# A minibinder for an S4 domain-containing protein

The target is an RNA-binding S4 domain-containing protein from Flammeovirgaceae.

Target sequence: MRIDKYLWCVRIFKTRTVATDACKKEEVLLNGNVPKPSQKIATGDIVEVKKDPIWRKFKVVNLIDKRVGASLVNDNVQEITSKEELSKLKDYIDEKRFYLNK

Starting binder sequence: QSREEFKKEILDILDDLEYKEEKKLQKEYAKPFKDVEDKYGKDSSLENIYLKELNKVADAFDKEFEPIEKEIDRLKELVRQ

Predicted starting complex, target first:
């Protein structure tokens, strides 16, 4: 299974093109390394995806070859984003609320 | 220029060629994907048929890209010996 297609299948990216481009832009890591869009993945692989302002981290649970509905995503991929990254997201959101409430 | 540096240059060229061919095919499939989105993608009551039709287009894209990917893989193997 190609990593770019997989990331589209589990709804991390909205379109096939955006997923392919994210890999080319080095916004995706596979087991700590920048993959080519065509790089094959396996169950248990760790994928990191840049979602400004943080990097989201995922474990591959099932290799699916079709895009699924939102209710099926967590059956196939497990988000494991660290508390440190989540704290950065919280700080970013709090900063934006401050500006928007003024 | 060492033999290994030359091999790396050729492998990078092959990866760039595969990417360019994929982008070309993505452009050809832009309308089929948009047609599915326009017809089914804006009505949540149609989610099941939307996903079915979307995956049909994606499967057709993948089937058309497969021989290109296989030829690139073959050429990469020749470079690696």
């Amino acid at each position: 299974m190609r990593i770019d297609k997989y990331l589209w299948c589990v709804r991390i990216f909205k379109t096939r093109t955006v997923a392919t481009d994210a890999c080319k832009k080095e916004e995706v890591l596979l087991n700590g390394n920048v993959p080519k869009p065509s790089q094959k993945i396996a169950t248990g692989d760790i994928v990191e995806v840049k979602k400004d302002p943080i990097w989201r981290k995922f474990k591959v649970v099932n290799l699916i070859d079709k895009r699924v509905g939102a209710s099926l995503v967590n059956d196939n991929v497990q988000e494991i984003t660290s508390k440190e990254e989540l704290s950065k997201l919280k700080d970013y959101i709090d900063e934006k609320r401050f500006y928007l409430n003024k | 220029q060492s033999r290994e540096e030359f091999k790396k240059e050729i492998l990078d060229i092959l990866d760039d060629l595969e990417y360019k061919e994929e982008k070309k095919l993505q452009k050809e499939y832009a309308k089929p994907f948009k047609d599915v989105e326009d017809k089914y993608g804006k009505d949540s009551s149609l989610e099941n048929i939307y996903l079915k039709e979307l995956n049909k287009v994606a499967d057709a894209f993948d089937k058309e890209f497969e021989p290109i990917e296989k030829e690139i893989d073959r050429l990469k193997e020749l470079v690696r010996q």

All structures here are computed, and each verdict on binding is a prediction drawn from the modeled interface, not a measurement.

1. The first design makes the change F65I in the binder's second helix, where the phenylalanine only grazes target R2. It ranks better than the start and becomes the working design. I65 is just as marginal a contact, so its own interactions do not explain the gain. Elsewhere, binder E18 gains a salt bridge to target K36, and binder E22 no longer sits near the like charge of target D4, either of which may contribute.

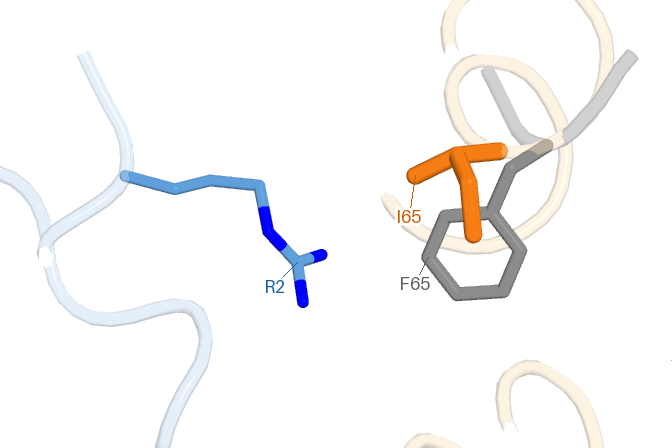
F65I beside target R2, with the old side chain in gray, the new one in orange and the target in blue. Throughout, dashed lines are the polar contacts of just the one model drawn; only those that persist from model to model count as bonds in the text.

2. Q26Y/N55E/D62Y alters three polar contacts. Binder Q26 lies against target T17 and T20 and hydrogen-bonds to the latter, N55 hydrogen-bonds to the backbone of target R67, and D62 forms salt bridges with target K5 and R16. The design ranks far worse and is set aside. It cannot be placed reliably on the target, and the failure cannot be assigned to any one change.

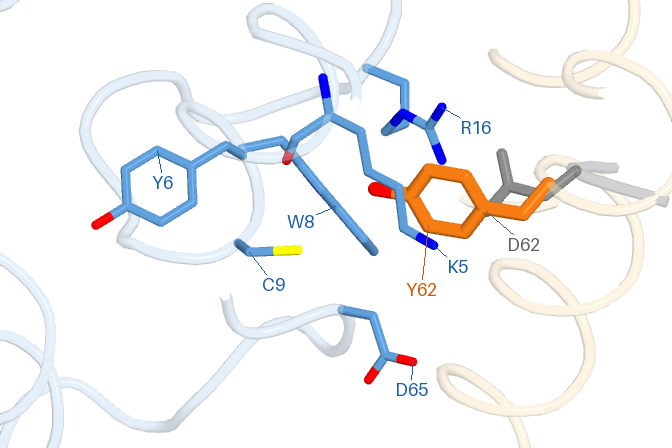
D62Y laid onto the earlier pose, among target residues including K5, W8 and R16.

3. In K23Y/L51E/I65Y, the binder residues replaced are a lysine paired with target D21, a leucine resting on target R67 and V68, and the isoleucine that brushes target R2. The combination is predicted to be very harmful, and no dependable binding mode emerges. Losing a salt bridge and putting a carboxylate where leucine packed are both plausible costs, though neither is tested alone.

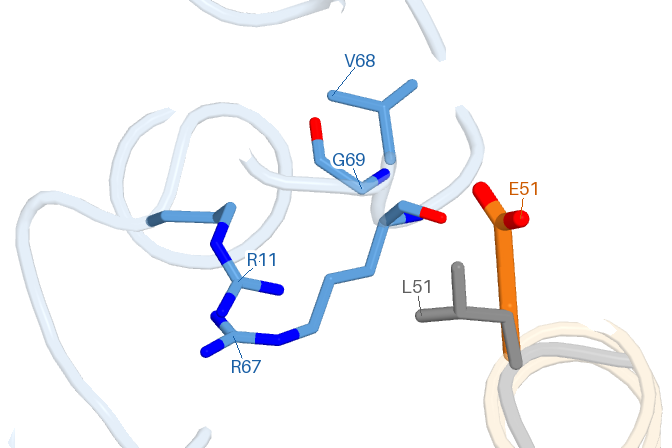
L51E laid onto the earlier pose, with target R11, R67, V68 and G69.

4. E18D/I65F/E66K shortens one acid, restores the starting phenylalanine and reverses a charge. Beforehand, binder E18 pairs with target K36 and hydrogen-bonds to S38, I65 scarcely reaches target R2, and E66 has no lasting contact. This design ranks better, and all three changes are carried forward. D18 now forms a salt bridge with target R2, and F65 lies against the same arginine. Binder E22 gains a hydrogen bond to target T20 but is again near D4. At target K36, binder D15 trades its salt bridge for packing, and the like charge of binder K76 is no longer close. Fuller engagement of R2 may explain the gain, but no single change can take the credit.

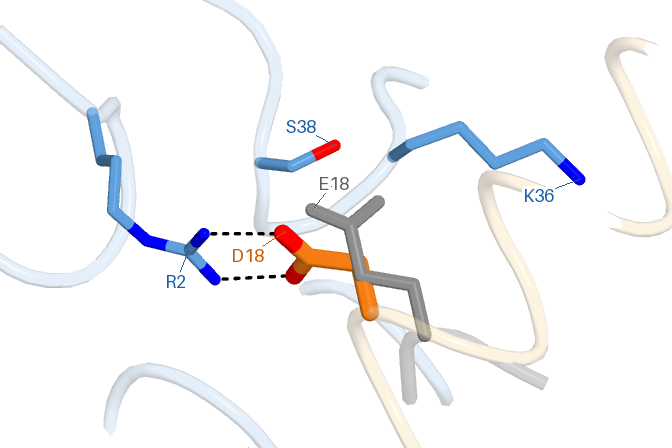
E18D with target R2, K36 and S38.

5. Next comes D18E/D59Q/F61W. In the working design, D18 and D59 pair with target R2 and K66 respectively, and F61 leans on target R16. The result ranks far worse. The binder adopts a different pose, in which E18 has no stable partner, Q59 hydrogen-bonds to target Y92 and the backbone of target D52, and W61 lies against target K96, Y99 and L100. The move suggests that the changes together weaken the fit to the original site.

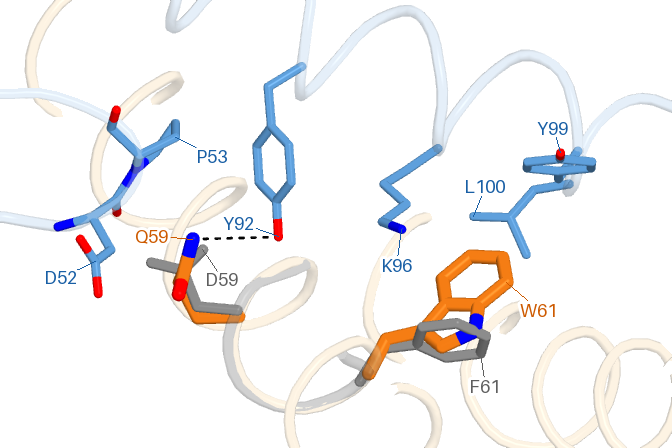
D59Q and F61W near target D52, Y92, K96, Y99 and L100, with the old binder laid onto the new pose.

6. F6R/K66A changes one position in each binder helix, neither in sustained contact with the target. The pair is predicted to be very helpful, and this becomes the working design. R6 and A66 make no regular contact either. Binder D18 gains packing against target S38, while F65 eases away from target R2, and these small shifts do not explain so large a gain. An indirect effect is possible: alanine favors helices, and arginine tolerates solvent better than phenylalanine does.

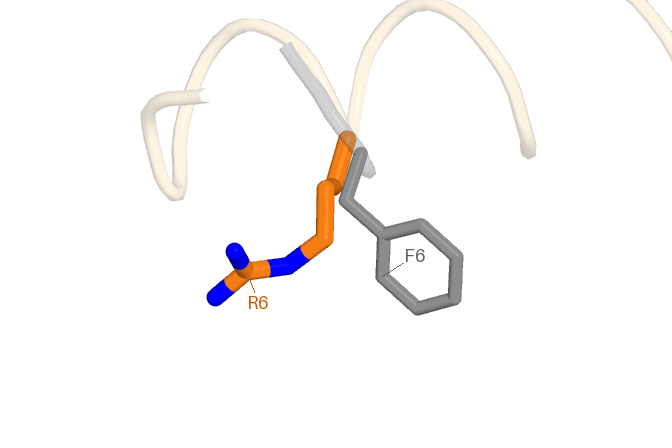
F6R, with no target residue close enough to be drawn.

7. D18E/E22F acts on two binder acids that share target R2. D18 also touches target S38, while E22 packs against and hydrogen-bonds to target T20, close to the negative charge of target D4. The design ranks far worse. E18 keeps the salt bridge to R2, and F22 lies against R2 and T20, but binder D73 loses its pairing with target K40. The ring probably fails to repay the polar interactions it removes, although the longer acid at position 18 may share the blame.

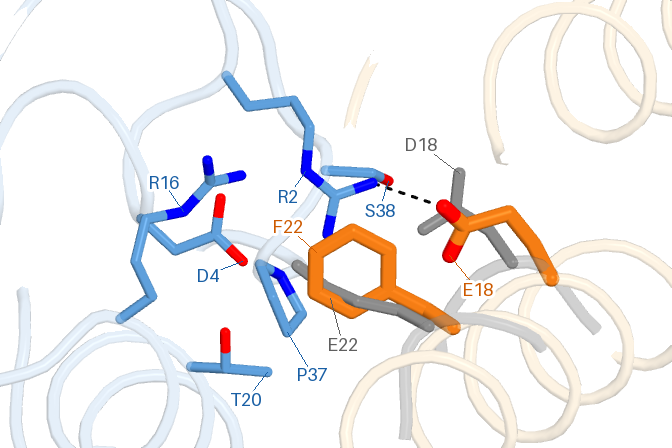
E22F and D18E among target residues including R2, D4, T20 and S38.

8. The single change N55Y replaces a binder asparagine that nestles against target K66 and R67 and hydrogen-bonds to the R67 backbone. It is predicted to be very harmful, leaving no credible placement of the binder. A hydrogen bond to the main chain demands a close approach, and tyrosine is probably too long and bulky to fit against this loop.

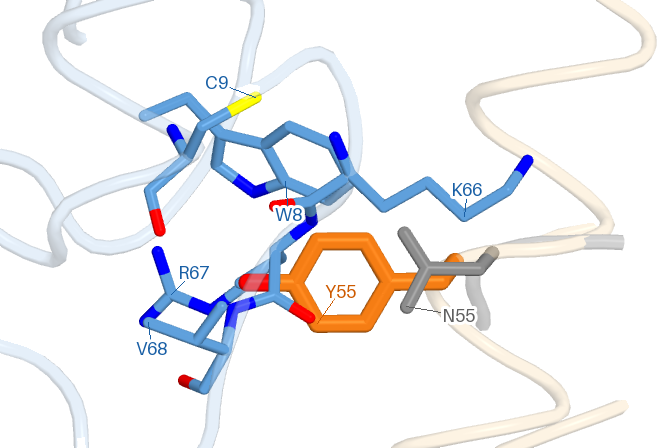
N55Y laid onto the earlier pose, near target W8, K66, R67 and V68.

9. E22W/I72F replaces the binder glutamate that links target R2 and T20, along with an isoleucine that has no persistent contact. Against the working design, it ranks far worse. W22 rests on target R16 and T20 without the former salt bridge or hydrogen bond, and F72 finds no partner. Binder Q26 shifts its hydrogen bond from target T20 to T17, and binder F61 loses target R16. A new hydrogen bond from binder Y19 to target D21 does not make up the difference. Together with design 7, this suggests that position 22 is ill suited to an aromatic ring.

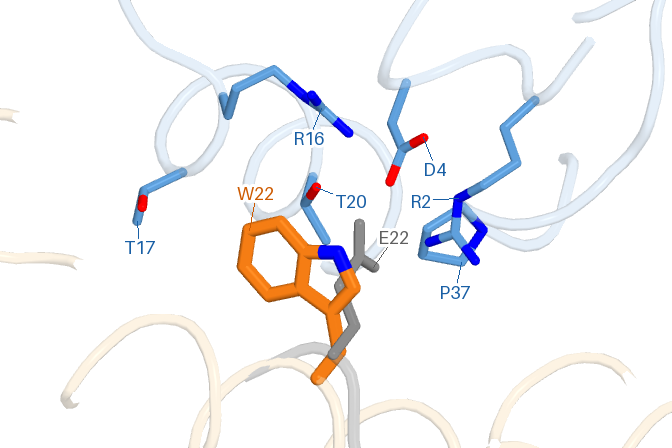
E22W among target residues including R2, R16, T17 and T20.

10. D18L/F61A/E69D involves three binder residues that meet arginines. D18 pairs with target R2, F61 lies on target R16, and E69 bridges target R2 and K40. The set is predicted to be very harmful. L18 only skims target S38, A61 loses contact, and D69 hardly reaches target S38 and K40. The salt bridge from binder D73 to K40 also goes, although binder D15 and Y19 gain polar contacts with target K36 and D21. The likely cost is the dismantled charge network around R2 and K40, where aspartate at position 69 seems too short to stand in for glutamate.

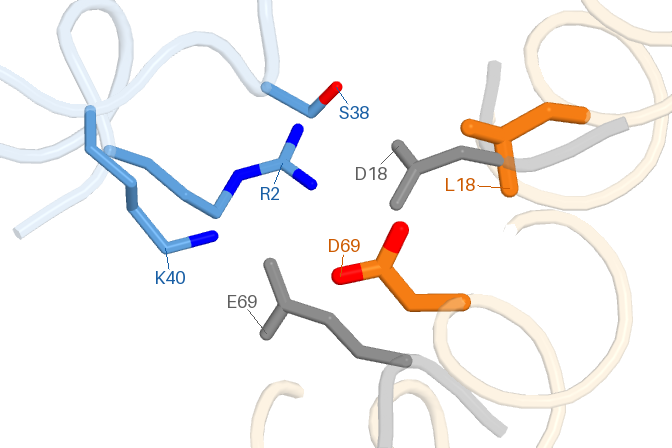
E69D and D18L with target R2, S38 and K40.

11. With D18E/Q26S/L54E, the contacts at stake are those of binder D18 with target R2 and S38, Q26 with target T17 and T20, and L54 with target W8. This design ranks far worse. The binder settles in another pose, where E18 pairs with target K5 and R16, while S26 and E54 merely brush target T17 and K14 respectively. Giving the tryptophan a charged neighbor and shortening the glutamine could each unsettle the original arrangement.

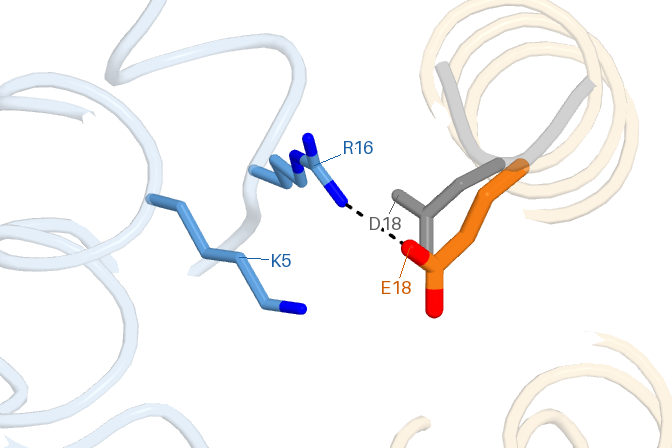
D18E with target K5 and R16, the old binder laid onto the new pose.

12. E22Q removes the charge but keeps the shape of the binder residue that pairs with target R2, hydrogen-bonds to T20 and sits near D4. The change is predicted to be harmless, with no clear benefit, so the working design keeps E22. Q22 hydrogen-bonds to both target D4 and T20. The lost salt bridge appears to be offset by turning a repulsion into a hydrogen bond, which implies that polarity and fit matter more here than charge.

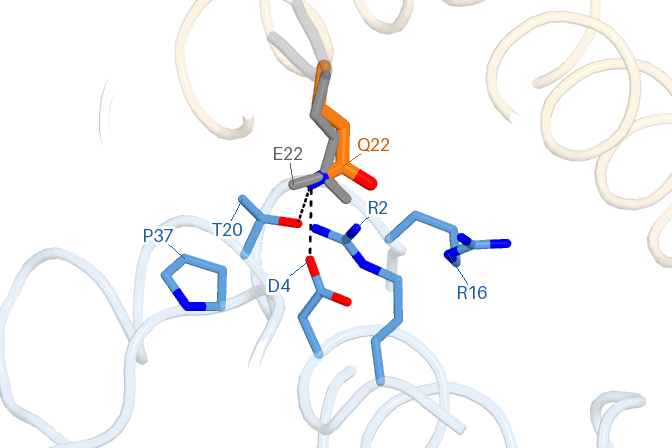
E22Q among target residues including R2, D4 and T20.

13. Q26W puts an indole in place of the binder amide that lies on target T17 and hydrogen-bonds to T20. The design ranks far worse, and its position on the target is unresolved. Because the change stands alone, the loss belongs to position 26. The threonines on this target helix probably leave room for a slender polar side chain but not a broad ring, a reading that also fits Q26Y in design 2.

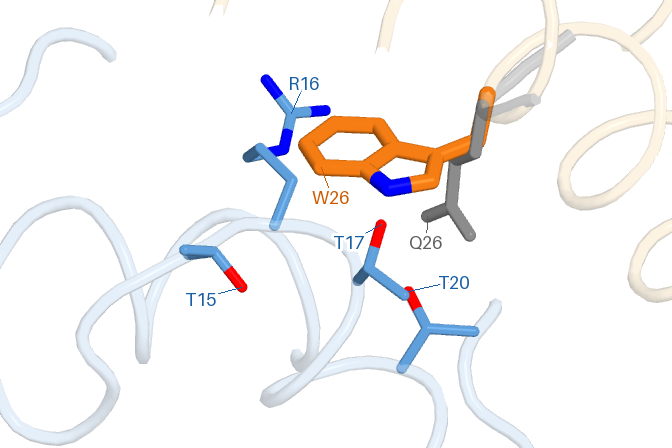
Q26W laid onto the earlier pose, with target T15, R16, T17 and T20.

14. D16K/N48D reverses the charge of a binder aspartate paired with target K24 and adds an acid at a position with no regular contact. The ranking is essentially unchanged, and neither change is kept. K16 and D48 make no lasting contacts, but salt bridges appear between binder D12 and target K36 and between binder E47 and target R11, and binder F65 settles against target R2. Either the pairing with K24 contributes little or these gains compensate for it.

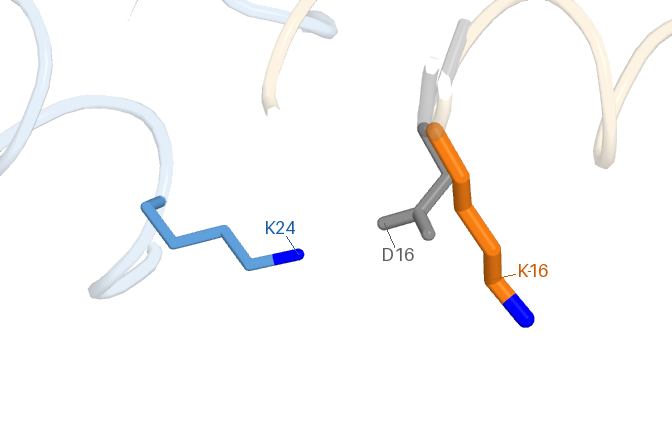
D16K beside target K24.

15. D38E/D62F lengthens a binder acid that has no stable target partner and replaces the one that bridges target K5 and R16. Together the changes are predicted to be very harmful, and they yield no trustworthy pose. D62F is the likelier cause, since it takes the countercharge from two basic residues, as D62Y does in design 2. Neither design isolates this position, however.

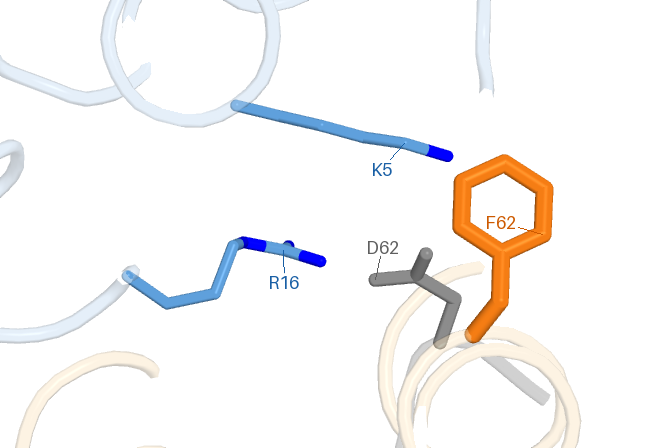
D62F laid onto the earlier pose, with target K5 and R16.

16. N55E, now made alone, places an acid where the binder's asparagine touches target K66 and hydrogen-bonds to the R67 backbone. It ranks far worse, with no reliable complex to inspect. Although both target neighbors are basic, glutamate is longer than asparagine and its charged side chain cannot donate a hydrogen bond. Taken with N55Y, the result suggests that this loop selects for a compact amide.

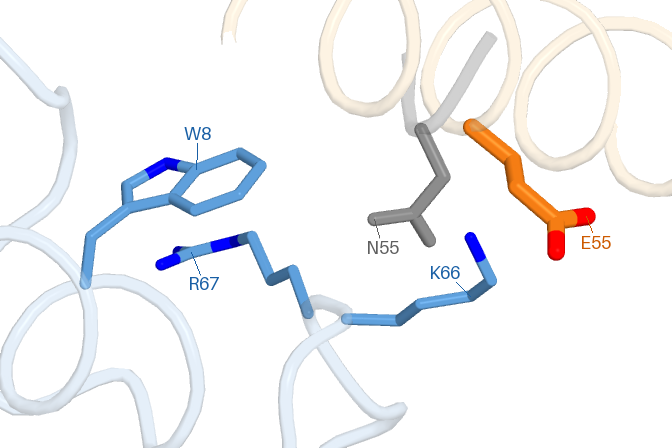
N55E laid onto the earlier pose, with target W8, K66 and R67.

17. D18S/E47K/F65K makes the binder more positive. Its D18 pairs with target R2 and touches S38, while E47 has only glancing contact with target G69 and A70, as F65 does with R2. The combination is predicted to be very harmful, and the binder finds no well-defined position. Removing two acids and adding two lysines opposite a basic surface probably erodes the charge complementarity, though the individual effects are unknown.

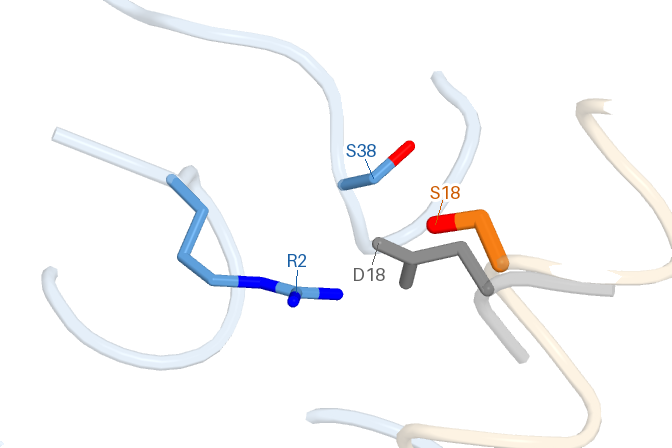
D18S laid onto the earlier pose, with target R2 and S38.

The best design overall is design 6, which differs from the start by F6R/E18D/E66A. It ranks far better than the start, and its interface is predicted with confidence.

Final binder sequence: QSREERKKEILDILDDLDYKEEKKLQKEYAKPFKDVEDKYGKDSSLENIYLKELNKVADAFDKEFAPIEKEIDRLKELVRQ

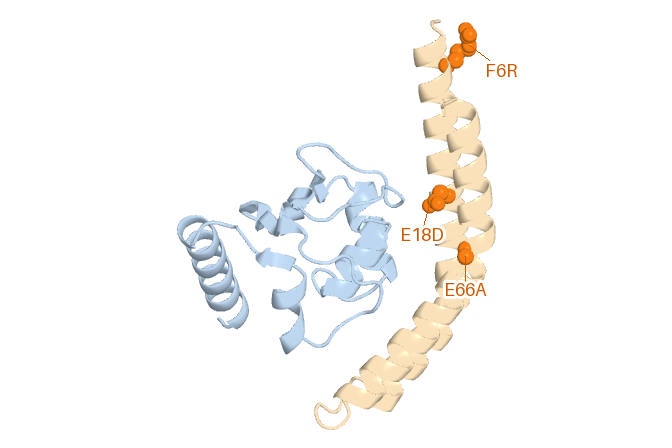
The whole final complex, with the target in pale blue, the binder in pale orange and the side chains that differ from the start as orange spheres.

The predictions favor a binder whose two helices present acids to this largely basic site. Binder D18, E22 and E69 surround target R2, E69 and D73 meet target K40, D62 spans target K5 and R16, and D59 pairs with target K66. Length appears to matter, with aspartate preferred at binder position 18 and glutamate at 69, though that evidence comes from combined changes. Not every salt bridge is needed: position 22 accepts glutamine, and position 16 tolerates lysine alongside N48D.

The clearest predicted preferences are for two binder amides, Q26 against target T17 and T20, and N55 against the backbone of target R67. The favored designs also keep their packing residues: binder L54 and A58 on target W8, L51 on target R67 and V68, F61 on target R16, and Y19 on target T20 and K24. Away from the contacts, binder R6 and A66 are favored as a pair. The predictions argue against tryptophan at 26 and tyrosine or glutamate at 55. Less directly, they disfavor aromatic rings at 22 or 62, acids in place of the leucines at 51 and 54, and several added positive charges on the binding face.